# A minibinder on the helical face of a DUF1642 protein

The target is a bacterial DUF1642 domain-containing protein, and the starting design is a 65-residue minibinder that lies against a largely helical part of its surface. All structures and effects described here are predictions from models, and none has been checked by experiment.

Target sequence: MKVSEAIDRLEVGETVWVKGKVMDKNDTEFPIQIGGKGYALNTRANRDVEISLTEPQAEKVEVPDFVAEWLKTNKYSTDIYDLFQAVEYATDSDGFIPENWKWCGEFYDWVSQESDTLYILSDAIRYGYTVKSKRWVVKAGDYHSTYVDSLTITSEKSRHTISGKEKAHYFTDRSKAEAVATLVDGSVEEV

Starting binder: RLRFRRLSERTRRELEEAVRKFDEARKRNPDADDVIVDVTVGGRRYFVARKDFIYFLIQFYFPRR

Modelled complex:
């Protein structure tokens, strides 16, 4: 992004990164060229200046997989405006959303939680996103399993009792969770 | 629960104009993902890219600040 394009988008206090080229160096300073203008960084006077030797990656928001699916299929301004109209309608009708609305369900439930989800959605479109990995836990009776795979399960003495999900083992591979669930006579639950 | 600020009918029509302009631009160039449109809302002129459109709408419905 060029400065002329950025000036209307930036607010005072925002952190920015600029691309510079090191033109020379010695023990105490090195001149850097930015947009054709030279600057001299001094290793003492400028010791607090942050430098990256690689292009900084924009920090991307993490979104659930159903949000990622929405982002892939709803790229156009008409889709975005339709979302906002639906939220406005739900505001006027005390949260009612017609069952045949094309985003009824998980996506609407997620986006309508609070205003921060709309900002997350905006950042995902503007800067890209990563997909939150699905995770699974194994539930057996009133507890959740701590086994990391089926190879660590032995006789009944290897069972663990945990009163809550917070200490359960979270699987990133459903097949491994299913294997453990079979051995402990439990079930797989998505988190 | 997410609740929107009520907008005037005039403001809604002005935002709909932005949508129409984005749609027209896409029809002329279907491969352009990040077109910029010129829209006036509440007497102020904006140049809005499609990638910024959610953020732009939020400023009218409930600002984060």
């Amino acid at each position: 992004m060029k400065v002329s394009e950025a000036i209307d988008r930036l607010e005072v206090g925002e952190t920015v990164w600029v691309k510079g080229k090191v033109m020379d160096k010695n023990d105490t300073e090195f001149p850097i060229q930015i947009g054709g203008k030279g600057y001299a960084l001094n290793t003492r006077a400028n010791r607090d200046v942050e430098i990256s030797l690689t292009e900084p990656q924009a920090e991307k928001v993490e979104v659930p997989d159903f949000v990622a699916e929405w982002l892939k299929t709803n790229k156009y301004s008409t889709d975005i405006y339709d979302l906002f109209q639906a939220v406005e309608y739900a505001t006027d009708s005390d949260g009612f959303i017609p069952e045949n609305w094309k985003w009824c369900g998980e996506f609407y439930d997620w986006v309508s939680q609070e205003s921060d989800t709309l900002y997350i959605l905006s950042d995902a479109i503007r800067y890209g996103y990563t997909v939150k990995s699905k995770r699974w836990v194994v539930k057996a009776g009133d507890y959740h399993s701590t086994y990391v795979d089926s190879l660590t399960i032995t006789s009944e003495k290897s069972r663990h009792t945990i009163s809550g999900k917070e200490k359960a083992h979270y699987f990133t591979d459903r097949s491994k969770a299913e294997a453990v669930a079979t051995l402990v006579d439990g079930s797989v639950e998505e988190v | 629960r997410l609740r929107f600020r009520r907008l005037s009918e005039r403001t809604r029509r002005e935002l709909e104009e932005a949508v129409r302009k984005f749609d027209e631009a896409r029809k002329r160039n279907p491969d352009a993902d990040d077109v910029i449109v010129d829209v006036t809302v509440g007497g102020r002129r904006y140049f809005v890219a499609r990638k910024d459109f959610i953020y732009f709408l939020i400023q009218f419905y409930f600002p984060r600040r």

The binder's helix 2 lays Phe53, Ile54, Leu57, Ile58 and Tyr61 across a mostly hydrophobic target patch that includes Ile80, Tyr81, Phe84, Leu118 and Tyr119. Its N-terminal loop brings in Leu2 and Phe4 beside target Val87, while helix 1 runs past target Tyr76, Ser77, Thr78 and Tyr81. Salt bridges line the rim, including those from binder Arg6, Arg12 and Asp52 to target Asp92, Glu88 and Arg126, respectively.

Each variant is compared with the baseline, the best design up to that point. Mutations are always in the binder, and residues numbered above 65 always belong to the target.

## Position 58 on helix 2

With p.Ile58Leu, predicted binding is improved. Leucine packs against the same target residues as isoleucine, Phe84, Leu118 and Tyr119, so no new partner explains the gain. Moving the branch away from the backbone may give a better fit, and leucine is generally more comfortable in a helix. Leu58 enters the baseline.

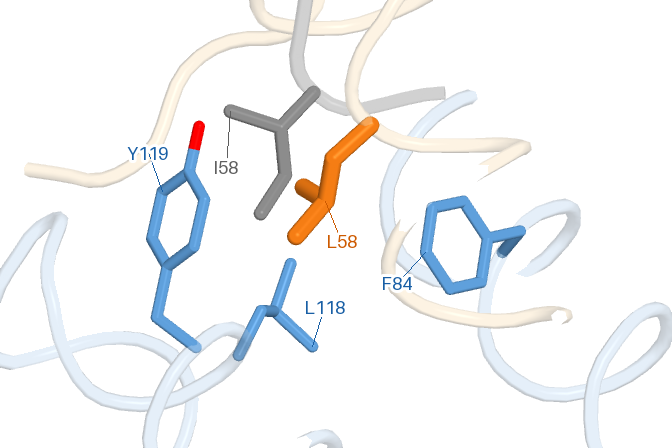
The p.Ile58Leu mutation beside Phe84, Leu118 and Tyr119, with the old side chain in gray, the new one in orange and target residues in blue. Dashes in these pictures mark polar contacts in a single prediction; the text goes by what most predictions agree on, which may be fewer bonds.

At the same position, p.Leu58Phe is strongly disfavored by the calculation. The ring still touches Leu118 and Tyr119, but it gives up Phe84 and meets Ser115 instead. The space probably suits a compact aliphatic group better than a broad, rigid ring. Leucine stays.

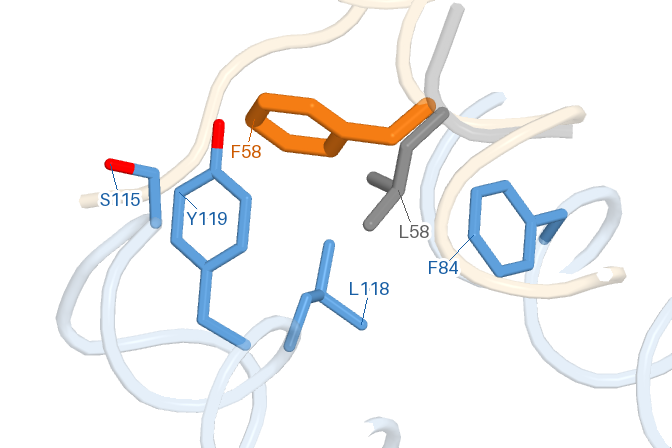
The p.Leu58Phe mutation with target Phe84, Ser115, Leu118 and Tyr119.

## The edges of the hydrophobic patch

The variant p.Leu2Tyr/p.Val19His ranks far lower. Leu2 packs against Val87, Ser112, Ser115 and Leu118 and makes a backbone hydrogen bond with Ser112, whereas tyrosine only grazes Ser115. Binder Phe4 also loses its backbone hydrogen bond to Thr91. On helix 1, His19 keeps valine's contacts with Thr78 and Tyr81 and adds a hydrogen bond to the Thr78 backbone. The loosened loop is the likelier culprit, although the two mutations cannot be separated here.

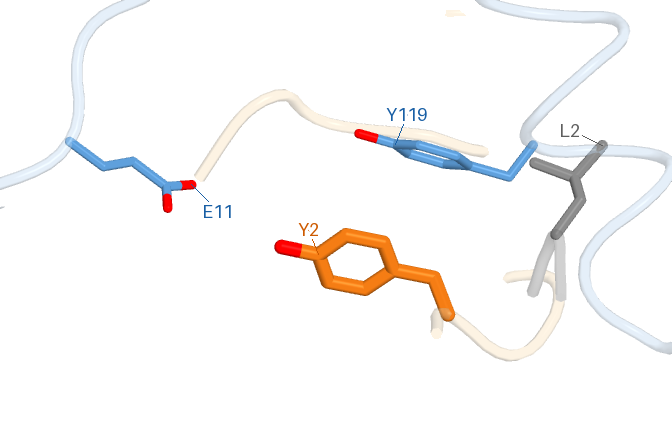
The p.Leu2Tyr mutation, with the old binder laid onto the new pose, and target Glu11 and Tyr119.

Predicted binding is sharply reduced by p.Tyr61Arg. In the baseline, this helix 2 tyrosine rests against Phe84 and Glu88 and hydrogen-bonds to the glutamate. Arginine could in principle pair with Glu88, but the variant has no reliable modelled placement, so its contacts cannot be read. Losing the ring that covers Phe84 is a plausible cause.

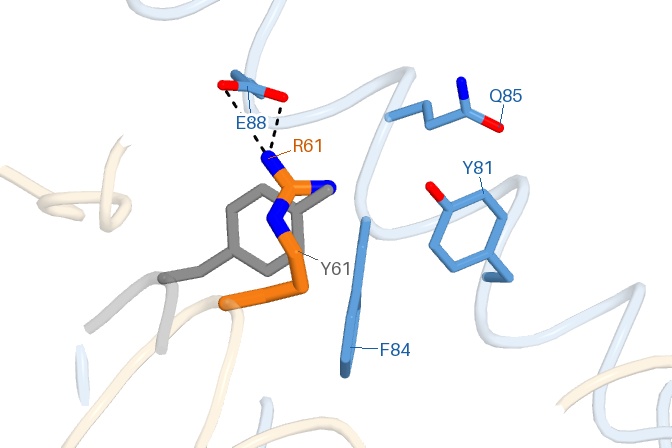
The p.Tyr61Arg mutation with target Tyr81, Phe84, Gln85 and Glu88.

## The N-terminal loop and nearby polar contacts

The calculation strongly disfavors p.Arg6Asn/p.Arg50Ser. The loop's Arg6 forms a salt bridge with Asp92, while Arg50 on helix 2 only brushes Lys75 and Tyr76; neither replacement keeps a stable contact. The binder shifts, losing the contacts that Arg3 and Phe4 make with Thr91 and bringing its Lys51 near the like-charged Arg126. Either mutation, or both, could drive that movement.

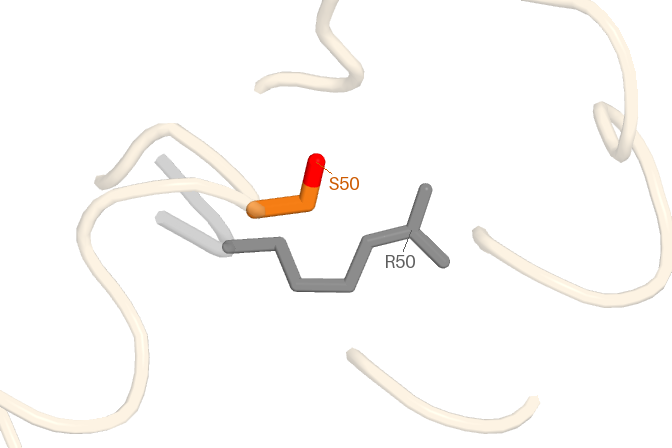
The p.Arg50Ser mutation, with the old binder laid onto the new pose and no target residue near enough to draw.

On its own, p.Arg6Gly ranks lower. The Asp92 salt bridge disappears, and glycine makes no lasting contact in its place. Both replacements of Arg6 remove this charge pair, which suggests that it helps secure the loop. Glycine may also make the loop more flexible.

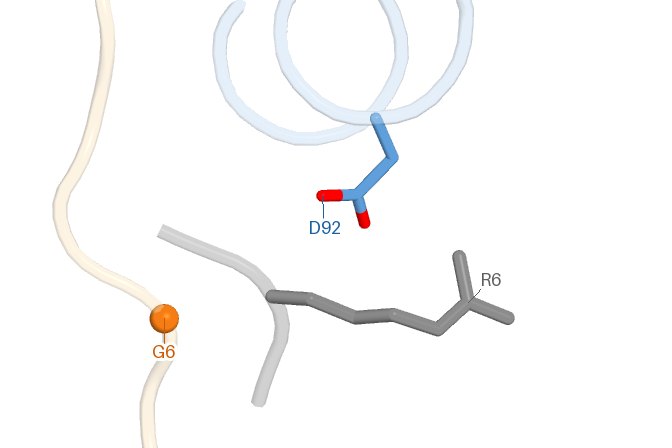
The p.Arg6Gly mutation and target Asp92.

For p.Phe4Trp, predicted binding is greatly reduced. Tryptophan retains phenylalanine's packing against Phe84, Val87, Glu88 and Leu118, and both packs against and hydrogen-bonds to Thr91. Nearby, however, binder Leu2 loses Val87 and its backbone hydrogen bond with Ser112. The larger ring seems to be accommodated at its neighbor's expense.

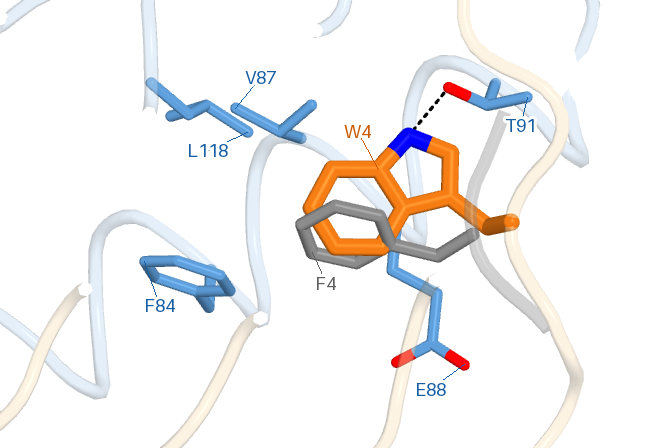
The p.Phe4Trp mutation among target Phe84, Val87, Glu88, Thr91 and Leu118.

With p.Phe4Leu, predicted binding is essentially unchanged. Leucine no longer reaches Phe84 or Leu118, but it keeps Val87, Glu88 and the backbone hydrogen bond to Thr91. An aromatic ring therefore appears dispensable here, provided the loop stays seated. The baseline retains Phe4.

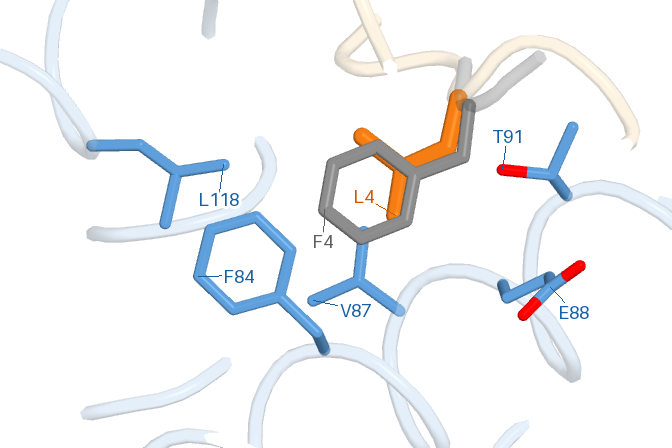
The p.Phe4Leu mutation among target Phe84, Val87, Glu88, Thr91 and Leu118.

## Around target Phe84

Back on helix 2, p.Leu58Arg ranks far below the baseline. Leucine's packing against Phe84, Leu118 and Tyr119 gives way to a complex too uncertain to interpret. A long, charged side chain would probably be costly to bury among these hydrophobic residues.

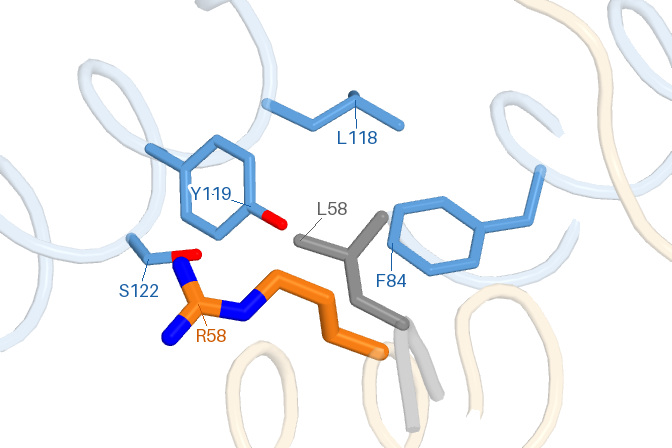
The p.Leu58Arg mutation with target Phe84, Leu118, Tyr119 and Ser122.

The pair p.Phe4Ile/p.Tyr61Leu is heavily disfavored by the calculation. Both original rings contact Phe84 and Glu88, and leucine cannot supply the tyrosine's hydrogen bond. No dependable binding mode emerges. The tolerance for leucine at position 4 casts suspicion on the loss of Tyr61, but isoleucine branches differently and may carry its own cost.

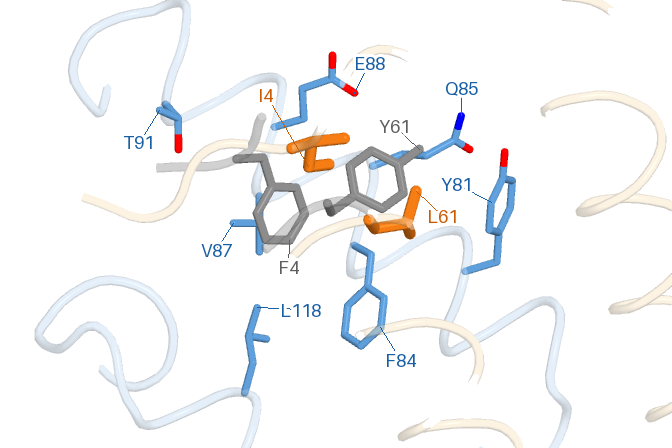
The p.Phe4Ile/p.Tyr61Leu mutations with target Tyr81, Phe84, Gln85, Val87, Glu88, Thr91 and Leu118.

## Helix 1 beside target Tyr76 and Ser77

The mutation p.Phe22Leu improves predicted binding. Both side chains pack against Ser77, and the differences appear around them. Binder Val19 now reaches Ser77 too, while binder Asp23 packs against Tyr76 and hydrogen-bonds to the Ser77 backbone. The smaller side chain may let helix 1 settle closer to the target. Leu22 joins Leu58 in the baseline.

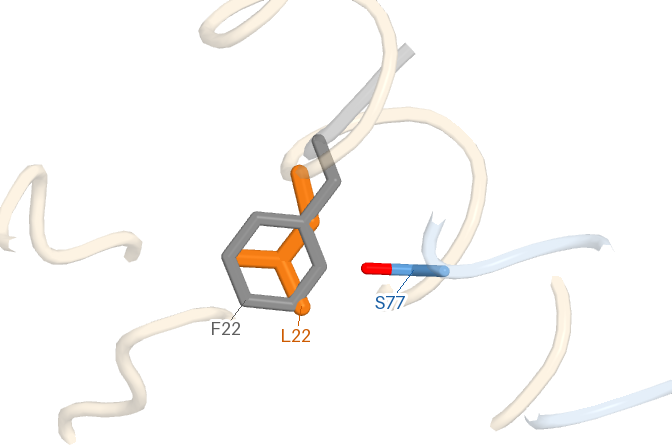
The p.Phe22Leu mutation beside target Ser77.

Further along the helix, p.Lys27Phe leaves the ranking about the same. Lysine makes only a glancing contact with Tyr76, and phenylalanine finds no consistent partner. The position seems too peripheral for added hydrophobic surface to help, and Lys27 is kept.

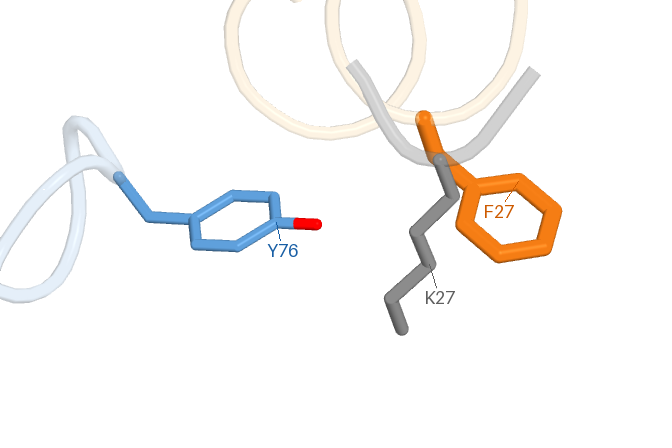
The p.Lys27Phe mutation near target Tyr76.

## Helix 2 and the rim at target Thr91

Predicted binding is severely reduced with p.Leu57Val/p.Leu58Tyr. Leu57 normally packs against Tyr81 and Phe84, and Leu58 against Phe84, Leu118 and Tyr119; the variant cannot be placed with confidence. Valine is shorter and less suited to a helix, while tyrosine repeats the bulk that was disfavored with Phe58. Their individual contributions remain unresolved.

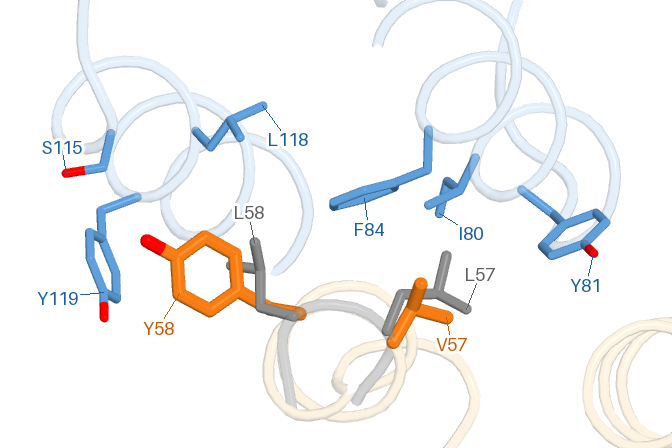
The p.Leu57Val/p.Leu58Tyr mutations with target Ile80, Tyr81, Phe84, Ser115, Leu118 and Tyr119.

The calculation favors p.Lys51Arg/p.Ile54Phe. Phe54 keeps the baseline isoleucine's contacts with Ile80, Phe84, Leu118, Leu121 and Ser122, and also reaches Leu83 and Ile125. Lys51 packs against Arg126, whereas Arg51 only skims that residue and Ile125. Elsewhere, binder Phe62 gains a backbone hydrogen bond to Tyr119, while Leu2 loses its bond to Ser112 and Arg50 loses those to the Asn74 and Lys75 backbones. Fuller occupation of the hydrophobic pocket is an attractive explanation, but neither mutation is examined alone. Both pass into the baseline.

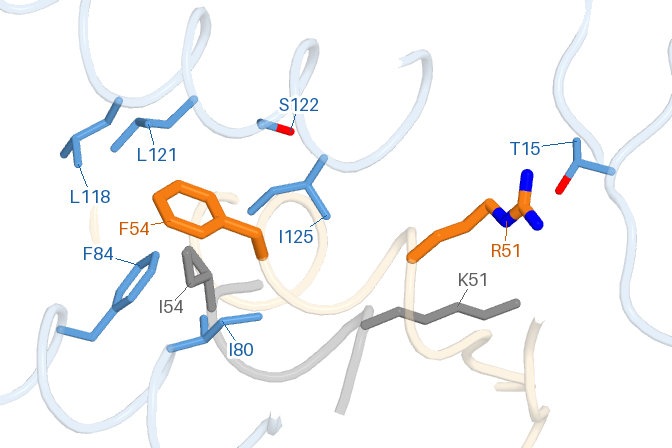
The p.Lys51Arg/p.Ile54Phe mutations with target Thr15, Ile80, Phe84, Leu118, Leu121, Ser122 and Ile125.

In the N-terminal loop, p.Arg3Tyr has no appreciable effect on predicted binding. Tyrosine packs against Thr91, which arginine scarcely touches. This extra contact at the rim apparently adds little, and Arg3 remains.

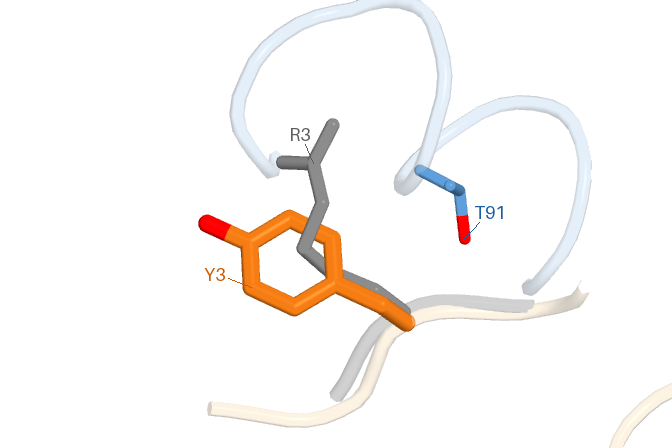
The p.Arg3Tyr mutation beside target Thr91.

## The resulting interface

The best design carries p.Phe22Leu/p.Lys51Arg/p.Ile54Phe/p.Ile58Leu. It ranks far above the starting design, and its interface is predicted with confidence.

Final binder: RLRFRRLSERTRRELEEAVRKLDEARKRNPDADDVIVDVTVGGRRYFVARRDFFYFLLQFYFPRR

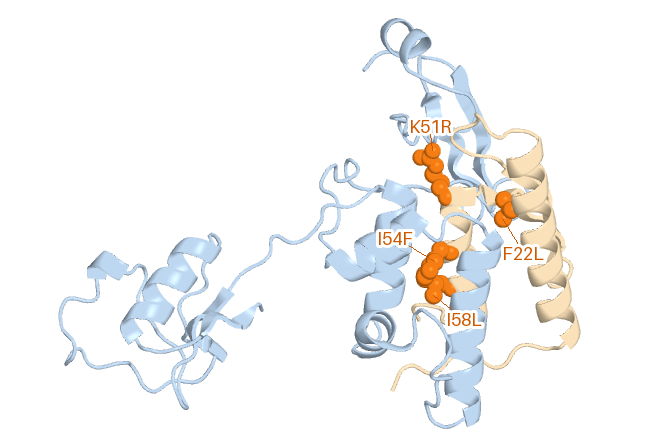
The whole final complex, with the target in pale blue, the binder in pale orange and the side chains that differ from the start as orange spheres.

The predictions favor a closely fitted hydrophobic face on helix 2, centered on target Phe84 and Leu118. Binder position 58 does best with leucine, and aromatic or charged replacements are strongly disfavored. Position 54 has room for phenylalanine reaching toward Leu83 and Ile125, favored here together with Arg51. Leu57 and Tyr61 are worth keeping beside Tyr81 and Phe84, with the tyrosine offering both a ring and a hydrogen-bonding group, although Leu57 is only changed in combination.

Around that center, the calculations favor an N-terminal loop that stays seated. That means phenylalanine or leucine at position 4 rather than tryptophan, and probably a leucine at position 2 against Val87 and Leu118. Arginine is preferred at position 6, even though its salt bridge to Asp92 is not a steady feature of the final model. The salt bridges from binder Arg12 to Glu88 and from Asp52 to Arg126 persist, but neither is probed by mutation. On helix 1, leucine at position 22 suits Ser77 better than phenylalanine does.

The main things to avoid, on these predictions, are charge in the hydrophobic center and bulk that displaces neighboring contacts. Aromatic rings at peripheral positions 3 and 27 bring no predicted gain.